# Swaps in a minibinder against juvenile hormone esterase binding protein

The target is juvenile hormone esterase binding protein from Acalyptratae.

Target sequence: MLRVINFRRTLVTSFKTKELCNNKLLLPNHRSSSNIPNPDHSNFHLDGSRSLPRLMDFPETLWPSTINTLRNWILIQFIIRPYFDREFTIKDFVYGAKQALQIISRKLLNGEFDALNGFVSKEAINELKPTIQKLSVAQRKQLEINKTDIYFAFPYQVGIIFDEEQEKIQKRWVEITMVFHVLRGLTEMRNRGEEIPWNMGSLPEYQDKVFVCNYRFKKEFTNGNVSDWTVNALNHFKPIDLVREK

Starting binder: MSKKEKIIIVAIVLPIVIALIYKLFKYGFDNDPDGWLFKRYFGKDAGKYRSRRFPQIMKLITESLVRFFLRLLE

All structures and binding outcomes here are computed predictions, not laboratory measurements.

## p.Leu24Thr, p.Phe25His and p.Ser64Thr

If we introduce p.Leu24Thr, p.Phe25His and p.Ser64Thr, should the starting binder improve?

No, expect a steep decline. Originally, binder Leu24 and Phe25 cover the target helix from Leu70 to Leu75, while binder Ser64 hydrogen-bonds to the target's Phe78 backbone. The mutant cannot be placed reliably, perhaps because polar replacements suit that largely hydrophobic helix poorly.

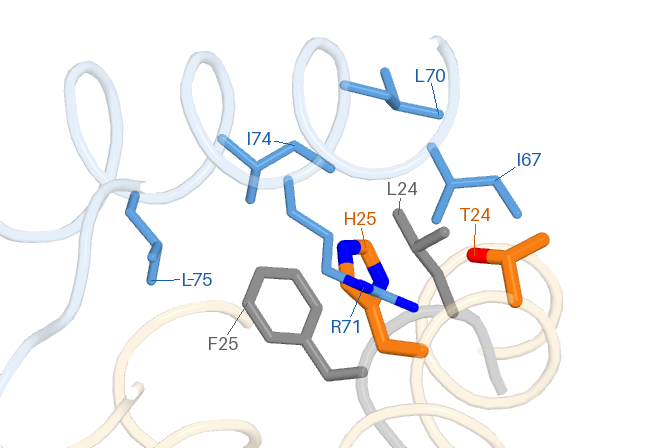
Swaps p.Phe25His and p.Leu24Thr overlaid on the earlier pose, with old side chains gray, new ones orange and target Leu70, Arg71, Ile74 and Leu75 blue. The close-ups each come from a single predicted structure, whose polar contacts are dashed; the text follows the consensus of the predictions, so the two can differ.

## p.Ile57Gln

Does p.Ile57Gln strengthen or weaken the complex?

It is predicted to weaken it. Both side chains reach from the binder's second helix to target Ile79, and glutamine adds a hydrogen bond to the target's Ile160 backbone. In these surroundings, that bond may not repay the cost of burying an amide.

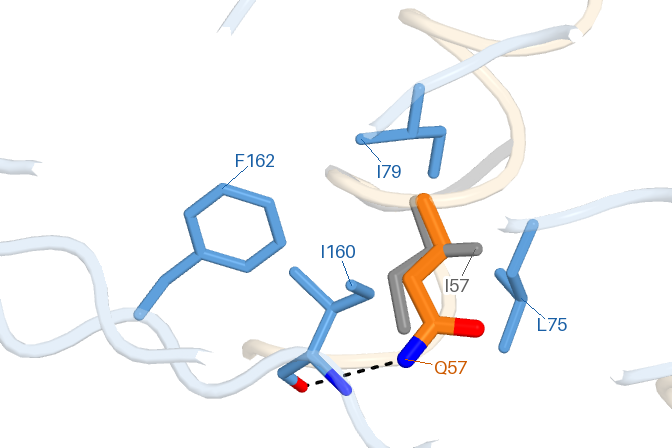
Swap p.Ile57Gln with target Ile79, Ile160 and Phe162.

## p.Gln56Pro

What would you expect p.Gln56Pro to do to binding?

Expect it to weaken. Proline keeps binder Gln56's contact with target Phe162 but loses its hydrogen bonds to target Glu164 and Gln170, and the binder shifts. Lacking a backbone amide hydrogen, proline may also distort the second helix.

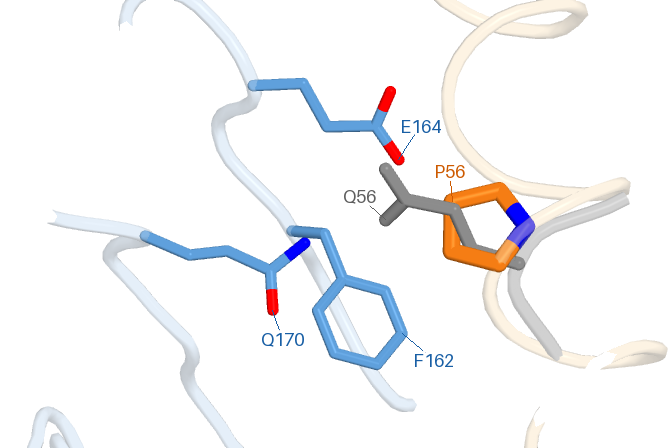
Swap p.Gln56Pro with target Phe162, Glu164 and Gln170.

## p.Phe42Lys, p.Gln56Lys and p.Ser64Leu

Where does the mutant with p.Phe42Lys, p.Gln56Lys and p.Ser64Leu stand?

It is predicted to fall far behind the current lead, still the starting binder. No dependable arrangement emerges. Leucine could be too bulky where binder Ser64 meets target Phe78, though either new lysine could also be responsible.

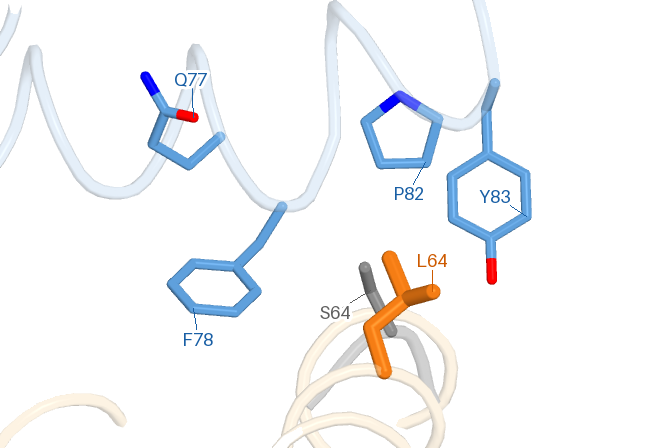
Swap p.Ser64Leu with target Phe78, Pro82 and Tyr83.

## p.Arg53Met

Does p.Arg53Met improve the fit at the interface?

No, predicted binding worsens. Binder Arg53, in the second helix, hydrogen-bonds to the target's Ile160 backbone. Methionine instead rests against target Ile161 and Phe162, and the binder moves. This strand's exposed backbone seems to prefer a polar partner.

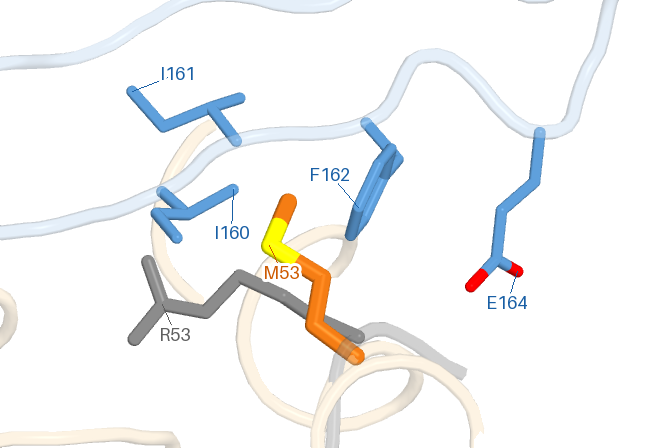
Swap p.Arg53Met with target Ile160, Ile161 and Phe162.

## p.Tyr41Arg

If we introduce p.Tyr41Arg, should the binder improve?

Yes, improvement is expected. Tyr41, in the binder's loop, hydrogen-bonds to target Glu175 and Asn232. With the binder repositioned, arginine forms a salt bridge to Glu175, which apparently outweighs repulsion from target Arg216 and Lys218. This mutant becomes the current lead.

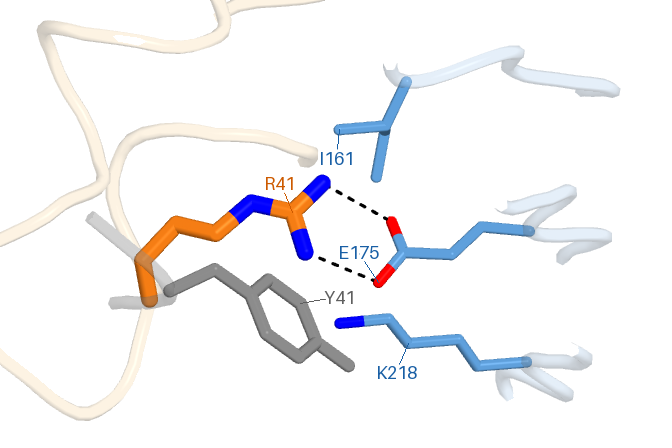
Swap p.Tyr41Arg with target Glu175 and Lys218, the old binder overlaid on the new pose.

## p.Phe25Met, p.Lys48Glu, p.Tyr49His and p.Arg52Asp

Do p.Phe25Met, p.Lys48Glu, p.Tyr49His and p.Arg52Asp strengthen or weaken the complex?

They weaken the modelled complex. Methionine retains binder Phe25's target partners, Arg71, Ile74 and Leu75, and the other swapped positions make no lasting contact before or after. The binder shifts and its Arg40 loses target Asp57 and Glu127, but the contacts single out no swap.

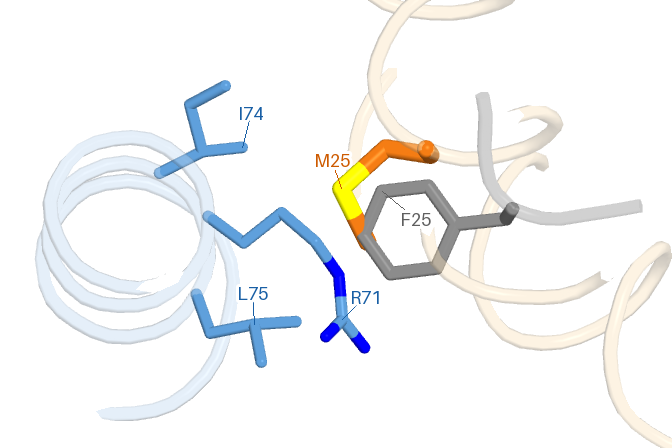
Swap p.Phe25Met with target Arg71, Ile74 and Leu75.

## p.Pro33Gly, p.Arg53Asn and p.Ile57Gln

What should p.Pro33Gly, p.Arg53Asn and p.Ile57Gln do to binding, if anything?

No meaningful change is predicted, so the current lead stays. Binder Asn53 and Gln57 hydrogen-bond to the target's Ile160 backbone, and Asn53 also to that of target Phe162. Possibly offsetting this, binder Gln56 loses its hydrogen bonds. Glycine gives up binder Pro33's faint contact with target Arg71.

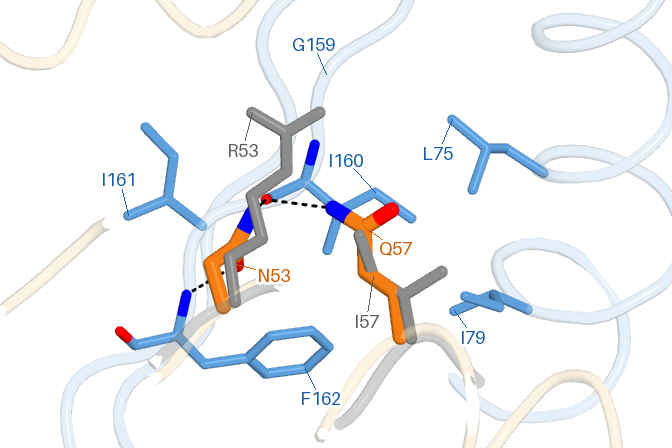
Swaps p.Ile57Gln and p.Arg53Asn with target Ile79, Ile160 and Phe162.

## p.Phe25Tyr, p.Phe38Arg, p.Arg40Lys and p.Phe42Leu

Where do p.Phe25Tyr, p.Phe38Arg, p.Arg40Lys and p.Phe42Leu leave the binder?

Far behind the current lead in predicted binding. Binder Tyr25 keeps the ring's packing and adds a hydrogen bond to the target's Arg71 backbone. The trouble may lie in the binder's loop: Arg38 loses phenylalanine's contact with target Ile161, and Lys40 pairs with target Asp57 instead of Glu127. Binder position 42 remains unengaged.

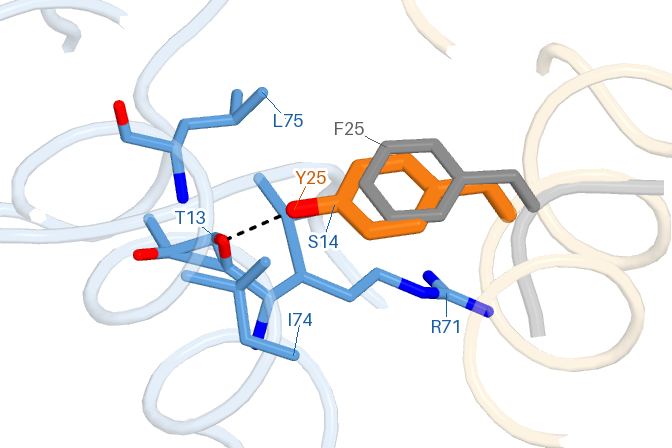
Swap p.Phe25Tyr with target Arg71, Ile74 and Leu75, the old binder overlaid on the new pose.

## p.Ile9Leu, p.Gly28Tyr and p.Ile57Gln

Do p.Ile9Leu, p.Gly28Tyr and p.Ile57Gln improve complementarity?

No, computed binding worsens. Binder Tyr28 lies against target Arg71 and hydrogen-bonds to target Gln157, while binder position 9 stays outside the interface. Binder Gln57 meets target Ile79 with no hydrogen bond to the target, and binder Arg53 approaches the similarly charged Arg71. Either could be costly.

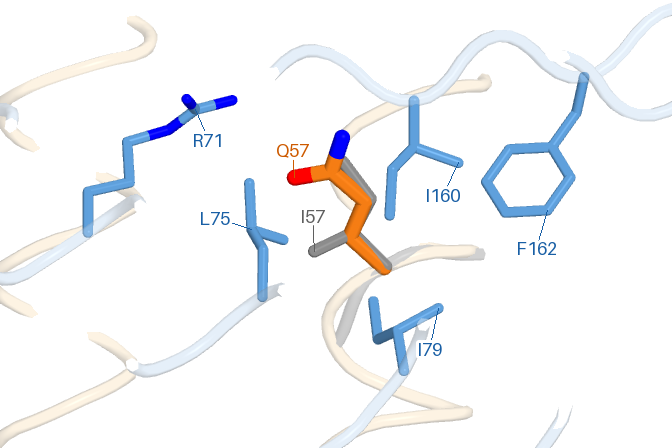
Swap p.Ile57Gln with target Arg71, Ile79 and Ile160.

## p.Gly28Ser, p.Asp34Pro, p.Arg41Gln and p.Ile57Arg

Should we expect improvement from p.Gly28Ser, p.Asp34Pro, p.Arg41Gln and p.Ile57Arg?

No, expect a large decline. The swaps remove binder Asp34, which hydrogen-bonds to target Gln157, and binder Arg41, which pairs with target Glu175. They also put a charge where isoleucine meets target Ile79. The mutant's placement is too uncertain to show which matters.

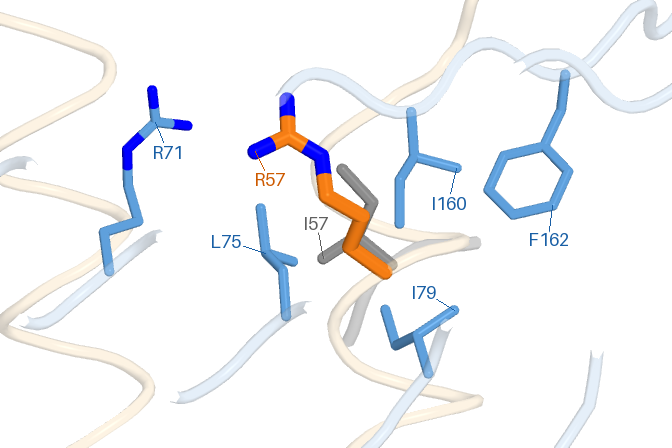
Swap p.Ile57Arg with target Arg71, Leu75 and Ile79.

## p.Asp34Asn, p.Arg52Lys, p.Gln56Thr and p.Ile61Met

Do p.Asp34Asn, p.Arg52Lys, p.Gln56Thr and p.Ile61Met tighten or loosen the complex?

They are predicted to loosen it. Binder Met61 adds contact with target Phe78, and binder Lys52 grazes target Glu164. However, binder position 34 loses its hydrogen bond to target Gln157, and position 56 those to target Glu164 and Gln170. The extra packing seemingly fails to compensate.

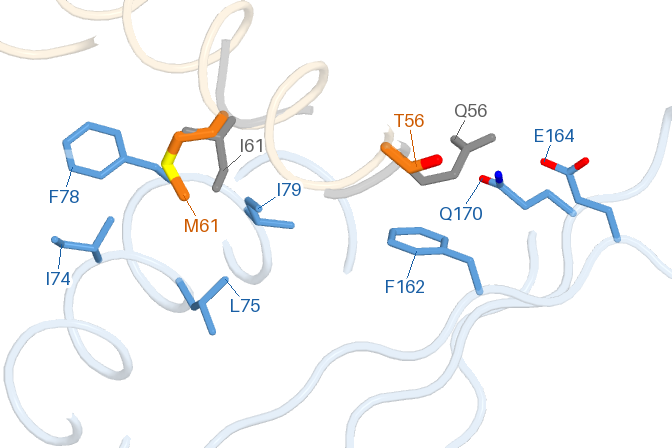
Swaps p.Ile61Met and p.Gln56Thr with target Phe78, Phe162, Glu164 and Gln170.

## p.Phe42Lys, p.Tyr49Phe and p.Leu60Tyr

What effect would you expect from p.Phe42Lys, p.Tyr49Phe and p.Leu60Tyr?

Weaker binding is expected. Binder Phe49 settles against target Ile161 to Asp163, binder Tyr60 adds a hydrogen bond to target Gln170, and binder Lys42 finds no partner. A shift may cancel these gains, as binder Trp36 leaves target Pro59 and binder Arg40 leaves target Asp57 and Glu127.

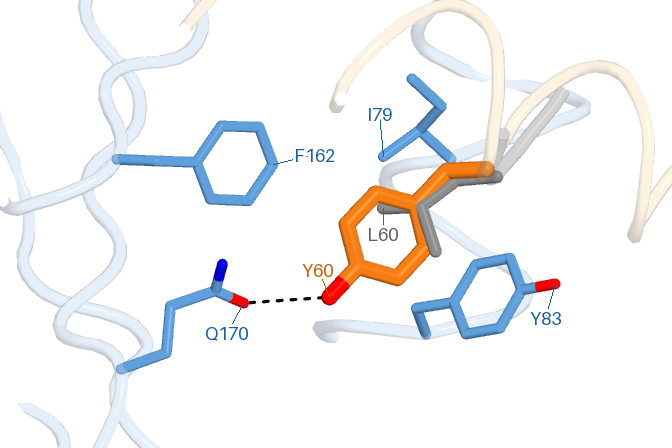
Swap p.Leu60Tyr with target Ile79, Tyr83, Phe162 and Gln170.

## p.Phe38Tyr, p.Arg53Asn and p.Ile57Gln

Where does the mutant with p.Phe38Tyr, p.Arg53Asn and p.Ile57Gln stand against the current lead?

Ahead in predicted binding, so all three swaps carry forward. Binder Tyr38 trades packing against target Ile161 for a hydrogen bond to the target's Ile160 backbone. Binder Gln57 bonds there too, and binder Asn53 to the target's Phe162 backbone. These bonds may work together, outweighing lost links to target Glu127 and Glu164. The similar mutant with p.Pro33Gly only draws level, suggesting that gaining Tyr38, keeping Pro33, or both help the binder.

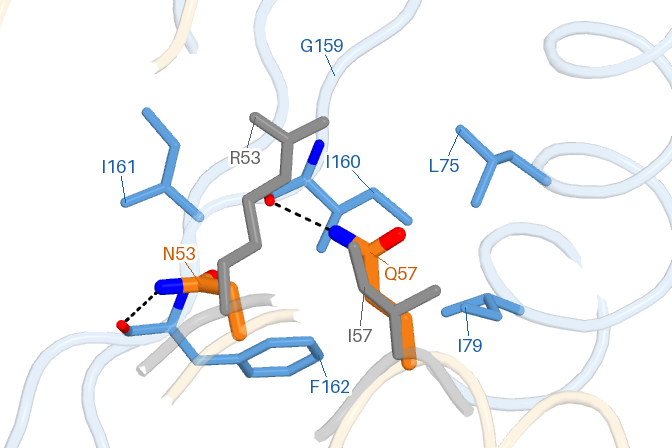
Swaps p.Ile57Gln and p.Arg53Asn with target Ile79, Ile160, Ile161 and Phe162.

## p.Leu24Tyr, p.Tyr27Trp, p.Gly28Tyr and p.Ser64Ala

Do p.Leu24Tyr, p.Tyr27Trp, p.Gly28Tyr and p.Ser64Ala improve the fit?

Yes, predicted binding improves, and the swaps are kept. Tyr24, Trp27 and Tyr28, on the binder's first helix, gather around target Ile67. Tyr24 hydrogen-bonds to the target backbone at Ile67 and Arg71, and Tyr28 to target Asn68 and Gln157. Binder Ala64 gives up serine's hydrogen bond to target Phe78 but nestles against Phe78 and Pro82. Broader aromatic coverage plausibly helps, though no swap is isolated.

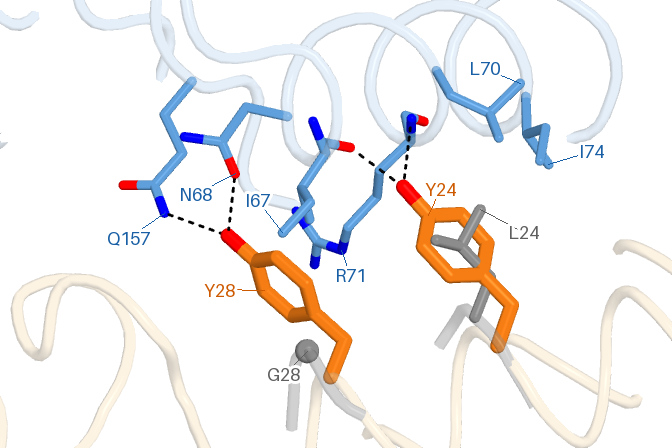
Swaps p.Leu24Tyr and p.Gly28Tyr with target Ile67, Asn68, Arg71 and Gln157.

## The resulting binder

This last mutant is the best overall, predicted to bind far better than the start: MSKKEKIIIVAIVLPIVIALIYKYFKWYFDNDPDGWLYKRRFGKDAGKYRSRNFPQQMKLITEALVRFFLRLLE

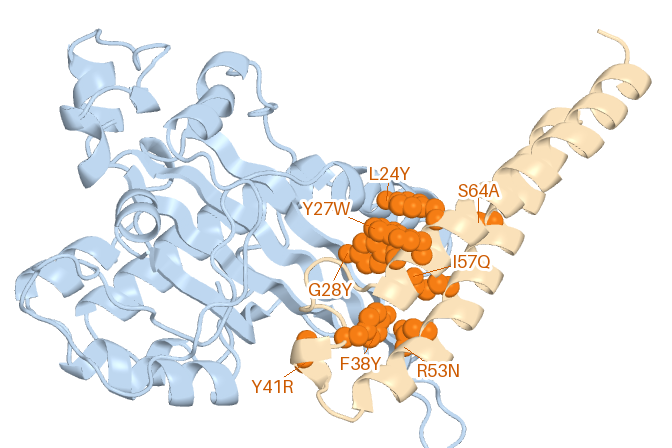
The final complex, with the target pale blue, the binder pale orange and side chains that differ from the start as orange spheres.

## What does this target want from a binder?

Along the target helix from Ile67 to Ile79, the predictions favor aromatics at binder positions 24, 25, 27 and 28, with tyrosines supplying both packing and hydrogen bonds. Around target Phe78, Ile79 and Tyr83, they favor hydrophobic residues at binder positions 60, 61 and 65 and a small one at 64.

For the target backbone at Ile160 and Phe162, they favor binder Tyr38, Asn53 and Gln57 as a hydrogen-bonding set, although Gln57 alone is a setback. Binder Arg41, facing target Glu175, is the only predicted gain traced to a single swap.

The predictions argue against proline at binder position 56 and methionine at 53. More tentatively, since the evidence comes from combined swaps, they discourage a small polar residue at 24, arginine at 38 or 57, and bulk at 64.